The target is a bacterial AB hydrolase-1 domain-containing protein.

Target sequence: MSRLRRDGVALFYEEAGVGEPPMLLVHGLGCCHTHLTPQLEHFSDDHRVVAVDLRGHGQSDAPHQEYTIEGFADDLAWVCAQLGLENPVVVGHSLGGEICLALAASYPDLPAPSWPWTPRSCRRERGPR

Starting binder sequence: QPELFERPGLTASPFPSNGMLVIAWRDDDDDDDDDIIAVIDEVLEDGSDDQAESFREFLARRR

Predicted structure:
């Protein structure tokens, strides 16, 4: 179990398992990462799974500030970058679901595969032989 | 069908603009949360020969 510090704010997470794609689990309002323990335990058999306590929740710091869905999404994008979660499956309950949608909408580079080369193989039409 | 695993209060599909797989659900369903594990498992295993290949190919082809 670990913490990451973003601008002096400690963000807590639990991590388990190995495997691709990695998964990010995001709890709802008034909860914490342990709300998603059944999912973390189940999926960590085949995936690297990270369950986060949102800013202001659980074991994360709770600074006196305005909390917004966009701010939560910014935190999560930063967490993904720090932990090297590439192309994650994002799983969110209630408010956490809205945060995951905002993450996908605001950080389009997180999930995009890096394939600057068209598969040169087999895509071309050679025509009839 | 537009989404294979979409039902009231649950979304499990690639995000349209970038292909990030988003699984989101709400408490206003009468279902227990235990069913959510089964849905997520099905989406991730997707499990069936065609479905698993389709998701990976879909993600690989998204821009």
């Amino acid at each position: 179990m670990s913490r990451l510090r973003r601008d002096g704010v400690a963000l807590f997470y639990e991590e388990a398992g190995v495997g691709e794609p990695p998964m990010l689990l995001v709890h709802g309002l008034g909860c914490c990462h342990t709300h998603l323990t059944p999912q973390l335990e189940h999926f960590s058999d085949d995936h690297r799974v990270v369950a986060v306590d949102l800013r202001g929740h659980g074991q994360s710091d709770a600074p006196h500030q305005e909390y917004t869905i966009e701010g939560f999404a910014d935190d999560l994008a930063w967490v993904c970058a720090q932990l090297g979660l590439e192309n994650p499956v994002v799983v969110g309950h209630s408010l956490g679901g809205e945060i995951c949608l905002a993450l996908a909408a605001s950080y389009p580079d997180l999930p995009a595969p890096s394939w600057p080369w068209t598969p040169r193989s087999c895509r071309r039409e050679r025509g009839p032989r | 069908q537009p989404e294979l695993f979409e039902r009231p209060g649950l979304t499990a599909s690639p995000f349209p603009s970038n292909g990030m797989l988003v699984i989101a659900w709400r408490d206003d369903d009468d279902d227990d949360d235990d069913d959510i594990i089964a849905v997520i498992d099905e989406v991730l295993e997707d499990g069936s020969d065609d479905q698993a290949e389709s998701f990976r190919e879909f993600l690989a082809r998204r821009r």

None of these binders has been made or tested, so every structure and outcome is computed rather than measured.

Q: Does R63Q disrupt the binder's association with the target?

A: No, predicted association is essentially unaffected. The replacement removes a positive charge from the binder's last residue, but neither version settles into a reliable position on the target. The starting design remains the current lead.

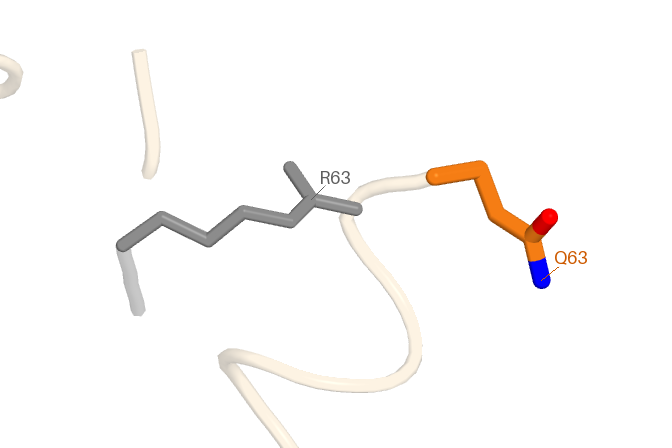
R63Q is shown with the old side chain in gray and the new in orange; target residues, blue in close-ups, are too distant to appear here. Here and below, any dashes link polar atoms that lie close in one sampled model; only those that persist from model to model count as bonds in the text.

Q: Does I23T/D27R/I40L strengthen binding to the target?

A: No, predicted binding gets weaker. The binder's third strand becomes more polar, a loop charge is reversed, and a side chain in its first helix changes shape. Neither design docks convincingly, so contacts cannot explain the decline.

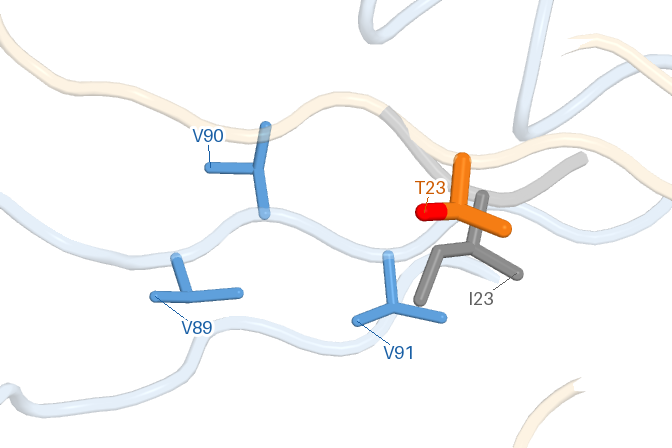
Binder replacement I23T appears beside target V89, V90 and V91.

Q: Is it correct to say that the N18T variant outperforms the current lead?

A: Correct; it is predicted to bind better. The binder now takes up a defined position, with its loop residue T18 resting against target A104 and hydrogen bonding to that residue's backbone. Threonine combines a hydroxyl with a methyl group, which may suit a spot offering both a polar backbone and a small nonpolar side chain. N18T is carried forward.

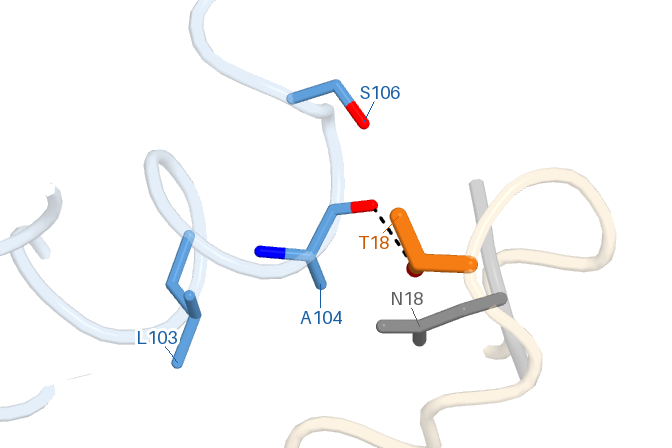
Binder replacement N18T is shown with target L103, A104 and S106.

Q: Does F15H help or hurt?

A: It hurts predicted binding. In the current lead, F15 on the binder's second strand covers target L101, A104 and A105, a nonpolar patch on a helix. With histidine, the binder's placement becomes uncertain, probably because the smaller, more polar ring is a poor match for that patch.

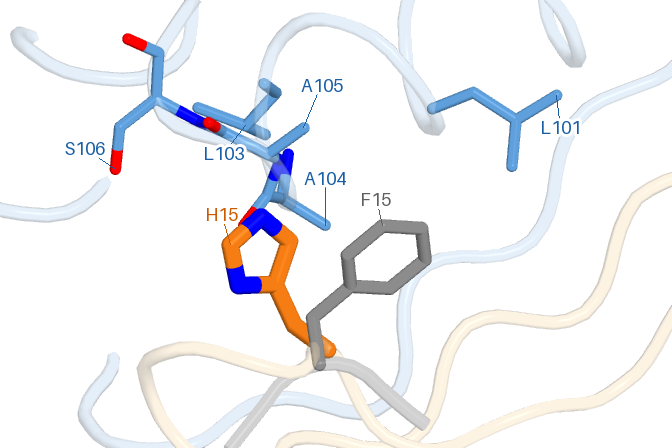
Binder replacement F15H appears by target L101, A104, A105 and their neighbors.

Q: Up, down, or flat: how does F15Y/L21I/I40L/D41H affect binding?

A: Down, in the prediction. Binder Y15 keeps the contacts of F15. In the binder's first helix, L40 adds target V91 to its contact with target F43, while H41 still hydrogen bonds to target H42 but no longer packs against it. Binder I23 also reaches target V91.

On the third strand, binder I21 keeps a backbone hydrogen bond with target V90 but loses the one with P88, along with packing against V89. Frayed strand pairing could outweigh the gains, though no replacement is tested alone.

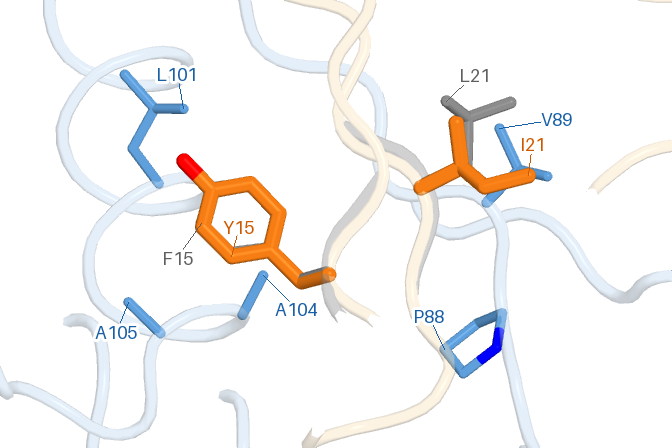
Binder replacements F15Y/L21I are shown with target P88, V89, L101, A104 and A105.

Q: Does S13I/S17E/W25F/R63N disrupt association with the target?

A: No, association is predicted to improve. On the binder's third strand, F25 does what tryptophan did, nestling against target L36, V91, G92 and H93 while its backbone bonds to target G92 and S94. Binder I13 now grazes target L101, binder N63 grazes target N87, and binder I23 gains contact with target V91. Binder E17 gives up serine's faint contact with target A104.

The benefit cannot be assigned to any one of these small changes. All four replacements join N18T in the current lead.

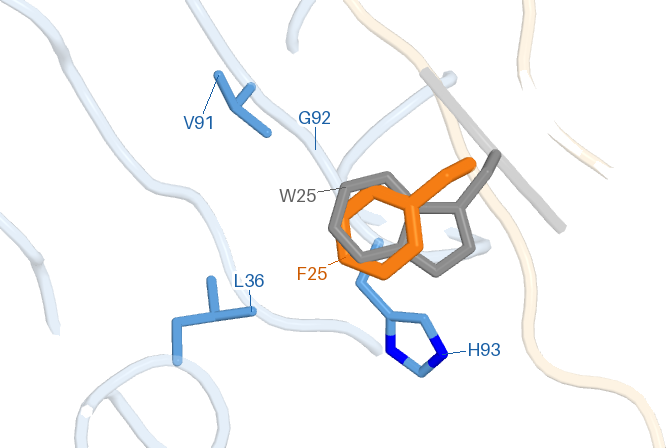
Binder replacement W25F appears among target L36, V91, G92 and H93.

Q: Does F15H strengthen binding when made in this lead?

A: No, predicted binding gets much weaker. Binder H15 makes no lasting contact where phenylalanine covered target L101, A104 and A105. The binder shifts, and its T18 loses both the hydrogen bond and the packing at target A104. New contacts with target L101 and L110 do not compensate, suggesting that F15 also holds the neighboring loop in place.

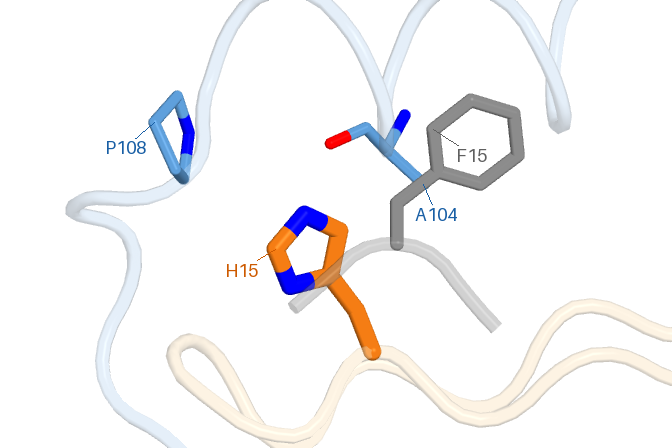
Binder replacement F15H is shown with target A104 and P108.

Q: Is it correct to say that F25V/D41E/L44R/R62I outperforms the current lead?

A: Incorrect; its predicted binding is far poorer, and it has no dependable docked position. All four binder positions had partners: F25 lay by target L36 and V91, D41 hydrogen bonded to target H42, L44 met target M23, F43 and V89, and R62 leaned on target N87. Shrinking F25 and putting a charge into the nonpolar surroundings of L44 are plausible causes, but the effects cannot be separated.

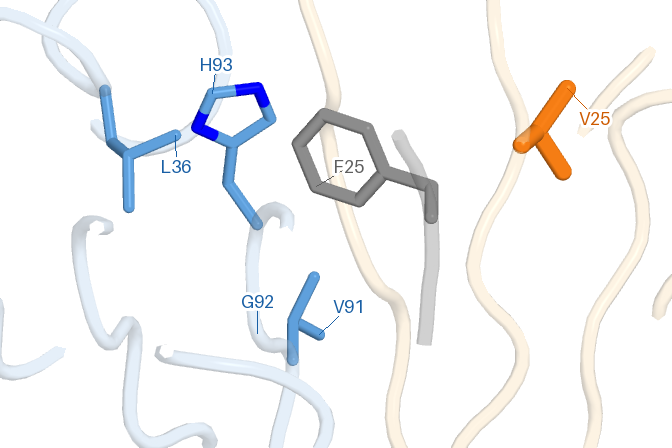
Binder replacement F25V appears with target L36, V91, G92 and H93.

Q: Does I13A/F15H/T18N/F25W help or hurt?

A: It hurts predicted binding badly. Binder A13 loses a light touch on target L101, and binder H15 retains only A104 of the target's helical patch. Binder N18 still hydrogen bonds to target A104 but packs against P108 instead, while binder W25 keeps the contacts of F25.

The binder shifts, picking up target L101 and L110 elsewhere but losing, among other contacts, the backbone bond between its L21 and target P88. F15H is a likely contributor, since it is harmful alone.

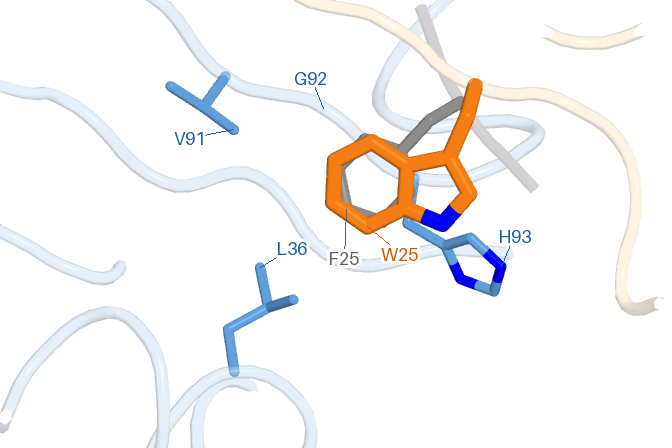
Binder replacement F25W is shown among target L36, V91, G92 and H93.

Q: Up, down, or flat: how does V22W affect binding?

A: Sharply down, as modelled. V22, on the binder's third strand, fits between V90 on a target strand and C100 and L101 on a target helix. With tryptophan, no clear binding arrangement emerges. The site is nonpolar, but it probably lacks room for so large a ring.

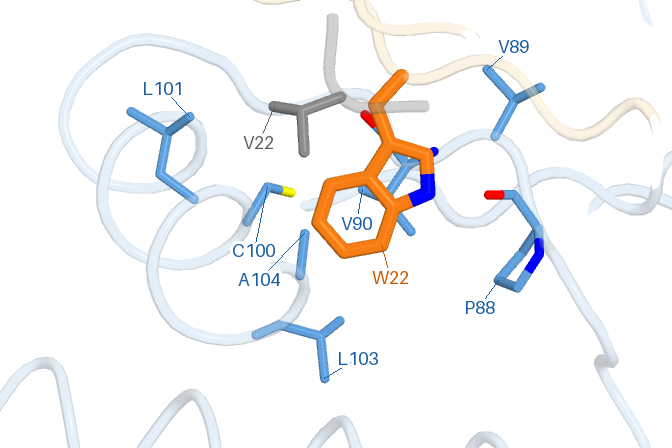
Binder replacement V22W appears with target V90, C100, L101 and nearby residues.

Q: Does R62F disrupt the binder's association with the target?

A: Yes, predicted association is severely disrupted. R62, in the binder's second helix, lies against target N87, whereas the phenylalanine variant cannot be placed reliably. A purely nonpolar ring may be a poor partner for this polar loop residue, although the one contact hardly explains so large a loss.

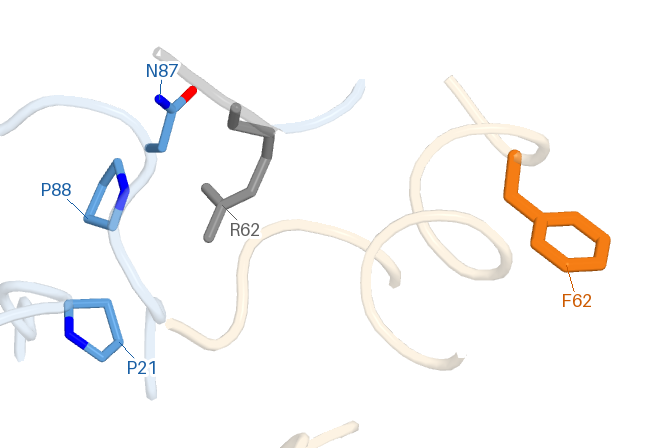
Binder replacement R62F is shown near target P21, N87 and P88.

Q: Does T18N strengthen binding to the target?

A: No, computed binding gets far weaker. Restoring the original asparagine removes the threonine that packs against and hydrogen bonds to target A104, and the binder loses its defined position. Asparagine makes that hydrogen bond in the I13A/F15H/T18N/F25W variant, so threonine's advantage may lie in its compact, branched shape.

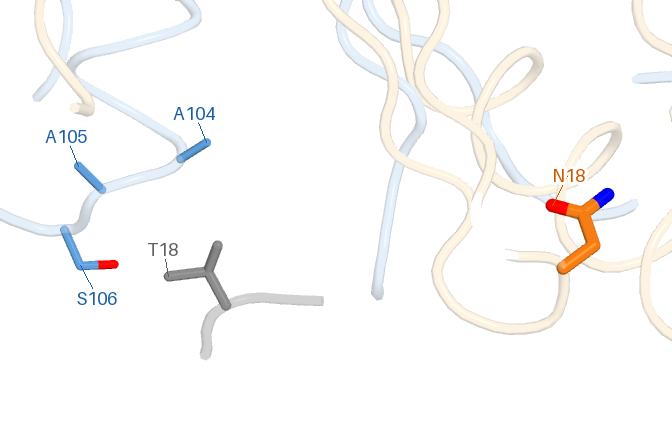
Binder replacement T18N appears beside target A104, A105 and S106.

Q: Is it correct to say that the F25Y variant outperforms the current lead?

A: Incorrect; it is predicted to underperform by a wide margin. Tyrosine adds only a hydroxyl to the ring lying against target L36, V91, G92 and H93, yet the variant no longer docks convincingly. Tryptophan fits here in earlier designs, so size alone is an unlikely cause. The hydroxyl may point where it finds neither room nor a hydrogen bonding partner.

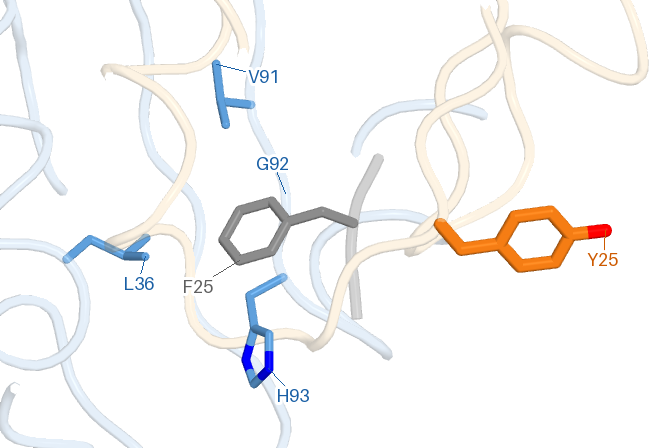
Binder replacement F25Y is shown with target L36, V91, G92 and H93.

Q: Does D31M/E45T/R62Y help or hurt?

A: It helps predicted binding. Binder Y62 keeps arginine's contact with target N87, adds a hydrogen bond to that residue's backbone, and reaches target P21. Arginine and tyrosine can both donate hydrogen bonds, which may be why they work here and phenylalanine does not.

Binder loop positions 31 and 45 have no persistent target contact before or after, but removing their negative charges could also matter. All three replacements are carried forward.

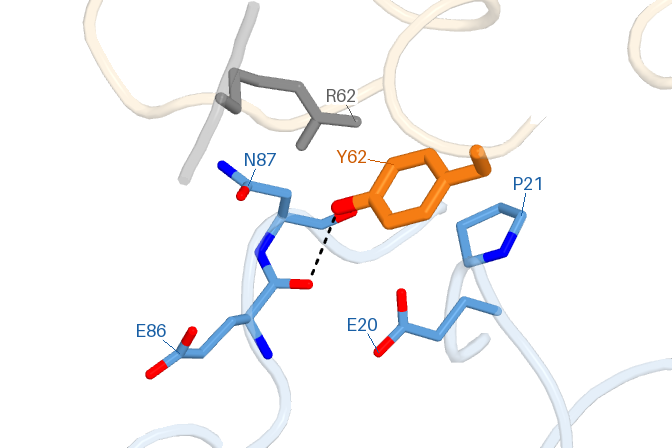
Binder replacement R62Y appears with target E20, P21, E86 and N87.

Q: Up, down, or flat: how does A24G affect binding?

A: Up, according to the prediction. A24, on the binder's third strand, presses against target G97, whereas glycine lightly brushes target G92, G97, W115 and W117. Elsewhere, binder Y62 gains target V89 and binder L44 loses target F43. Glycine usually destabilizes a strand, but removing the methyl group here may let the surfaces settle together more comfortably. A24G joins the current lead.

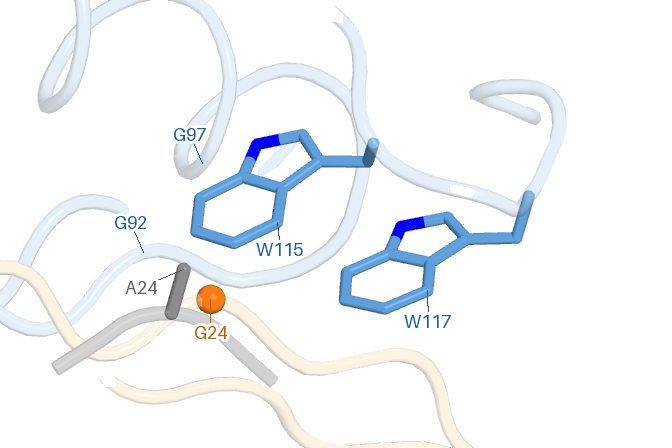
Binder replacement A24G is shown among target G92, G97, W115 and W117.

Q: Does G24A/D27E/S48K disrupt association with the target?

A: Yes, modelled association is strongly disrupted. Binder A24 again presses on target G97, undoing a favorable replacement. Binder loop residue D27 forms a salt bridge with target R124 in the current lead, but the longer E27 lies against target H93 instead. Binder position 48 stays out of steady contact.

The binder shifts, with its I13 leaving target W115 and its Y62 leaving target P21 and N87. Both the restored methyl and the lost salt bridge may contribute.

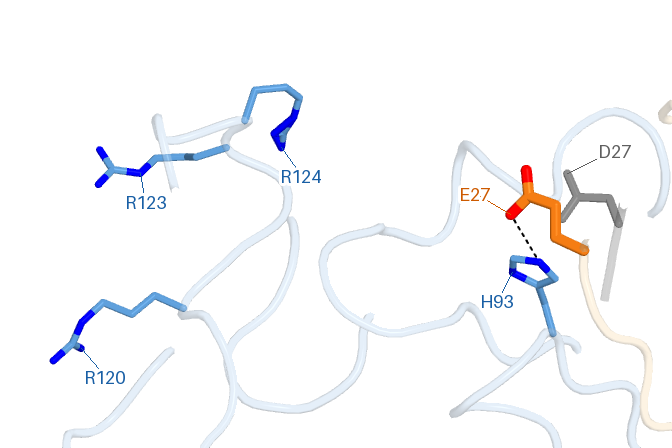
Binder replacement D27E appears with target H93, R120, R123 and R124.

Q: Does L44I strengthen binding to the target?

A: No, binding is expected to be much weaker. In the binder's first helix, isoleucine touches target M23 and V89 just as leucine does, but binder Y62 loses its packing against target P21, N87 and V89. Isoleucine branches closer to the backbone and is less suited to helices, so it may disturb the arrangement that presents Y62.

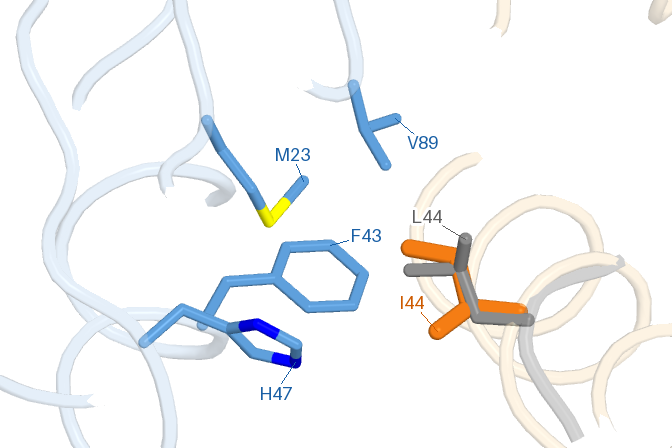
Binder replacement L44I is shown with target M23, F43, H47 and V89.

Q: Is it correct to say that F15M/I23L/F25V/D27E outperforms the current lead?

A: Incorrect; its predicted binding falls far short. Binder M15 keeps target A104 but loses L101 and A105, and binder V25 keeps its backbone bonds but packs only against target H93. Binder L23 preserves isoleucine's contacts, while binder E27 gives up the salt bridge to target R124.

Binder Y62 also leaves target P21 and N87, and gains at target Q39, F43 and L101 do not make up the difference. Strand pairing seems insufficient without the surrounding side chain contacts.

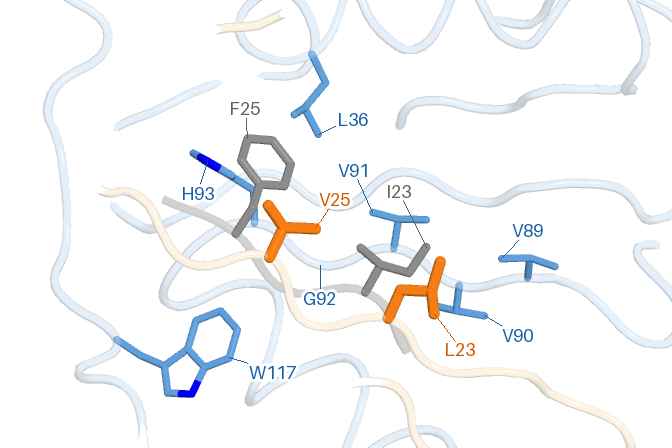
Binder replacements I23L/F25V appear with target L36, V89 through H93, and W117.

The best design overall is the lead established by A24G, which carries S13I/S17E/N18T/A24G/W25F/D31M/E45T/R62Y/R63N. It is predicted to bind far better than the start, with a confidently modelled interface.

Final binder sequence: QPELFERPGLTAIPFPETGMLVIGFRDDDDMDDDDIIAVIDEVLTDGSDDQAESFREFLARYN

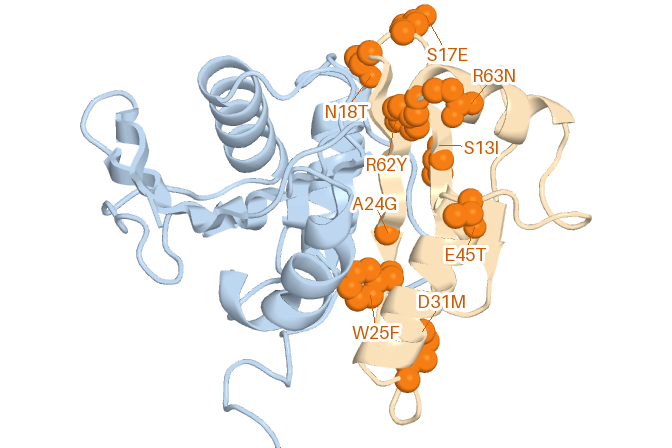
The whole complex shows the target in pale blue, the binder in pale orange, and side chains that differ from the start as orange spheres.

For this target, the predictions favor a binder strand whose L21, I23 and F25 pair backbone to backbone with target P88, V90, G92 and S94. Along that strand, they favor a compact valine at 22, glycine at 24 and an aromatic ring without a hydroxyl at 25. Beside it, binder F15 covers the nonpolar patch at target L101, A104 and A105, and binder T18 hydrogen bonds to the backbone of target A104.

The favored first helix lays nonpolar I37 and I40 against target F43, and L44 against target M23 and V89, while its D41 hydrogen bonds to target H42. Acidic binder residues D27 and D33 pair with target R124, and binder position 62 does best with tyrosine, a ring with a polar tip, near target P21 and N87.

On the binder, the predictions argue against histidine at 15, asparagine at 18, tryptophan at 22, tyrosine at 25, isoleucine at 44 and phenylalanine at 62. Valine at 25 and glutamate at 27 also look unfavorable, though they appear only alongside other replacements.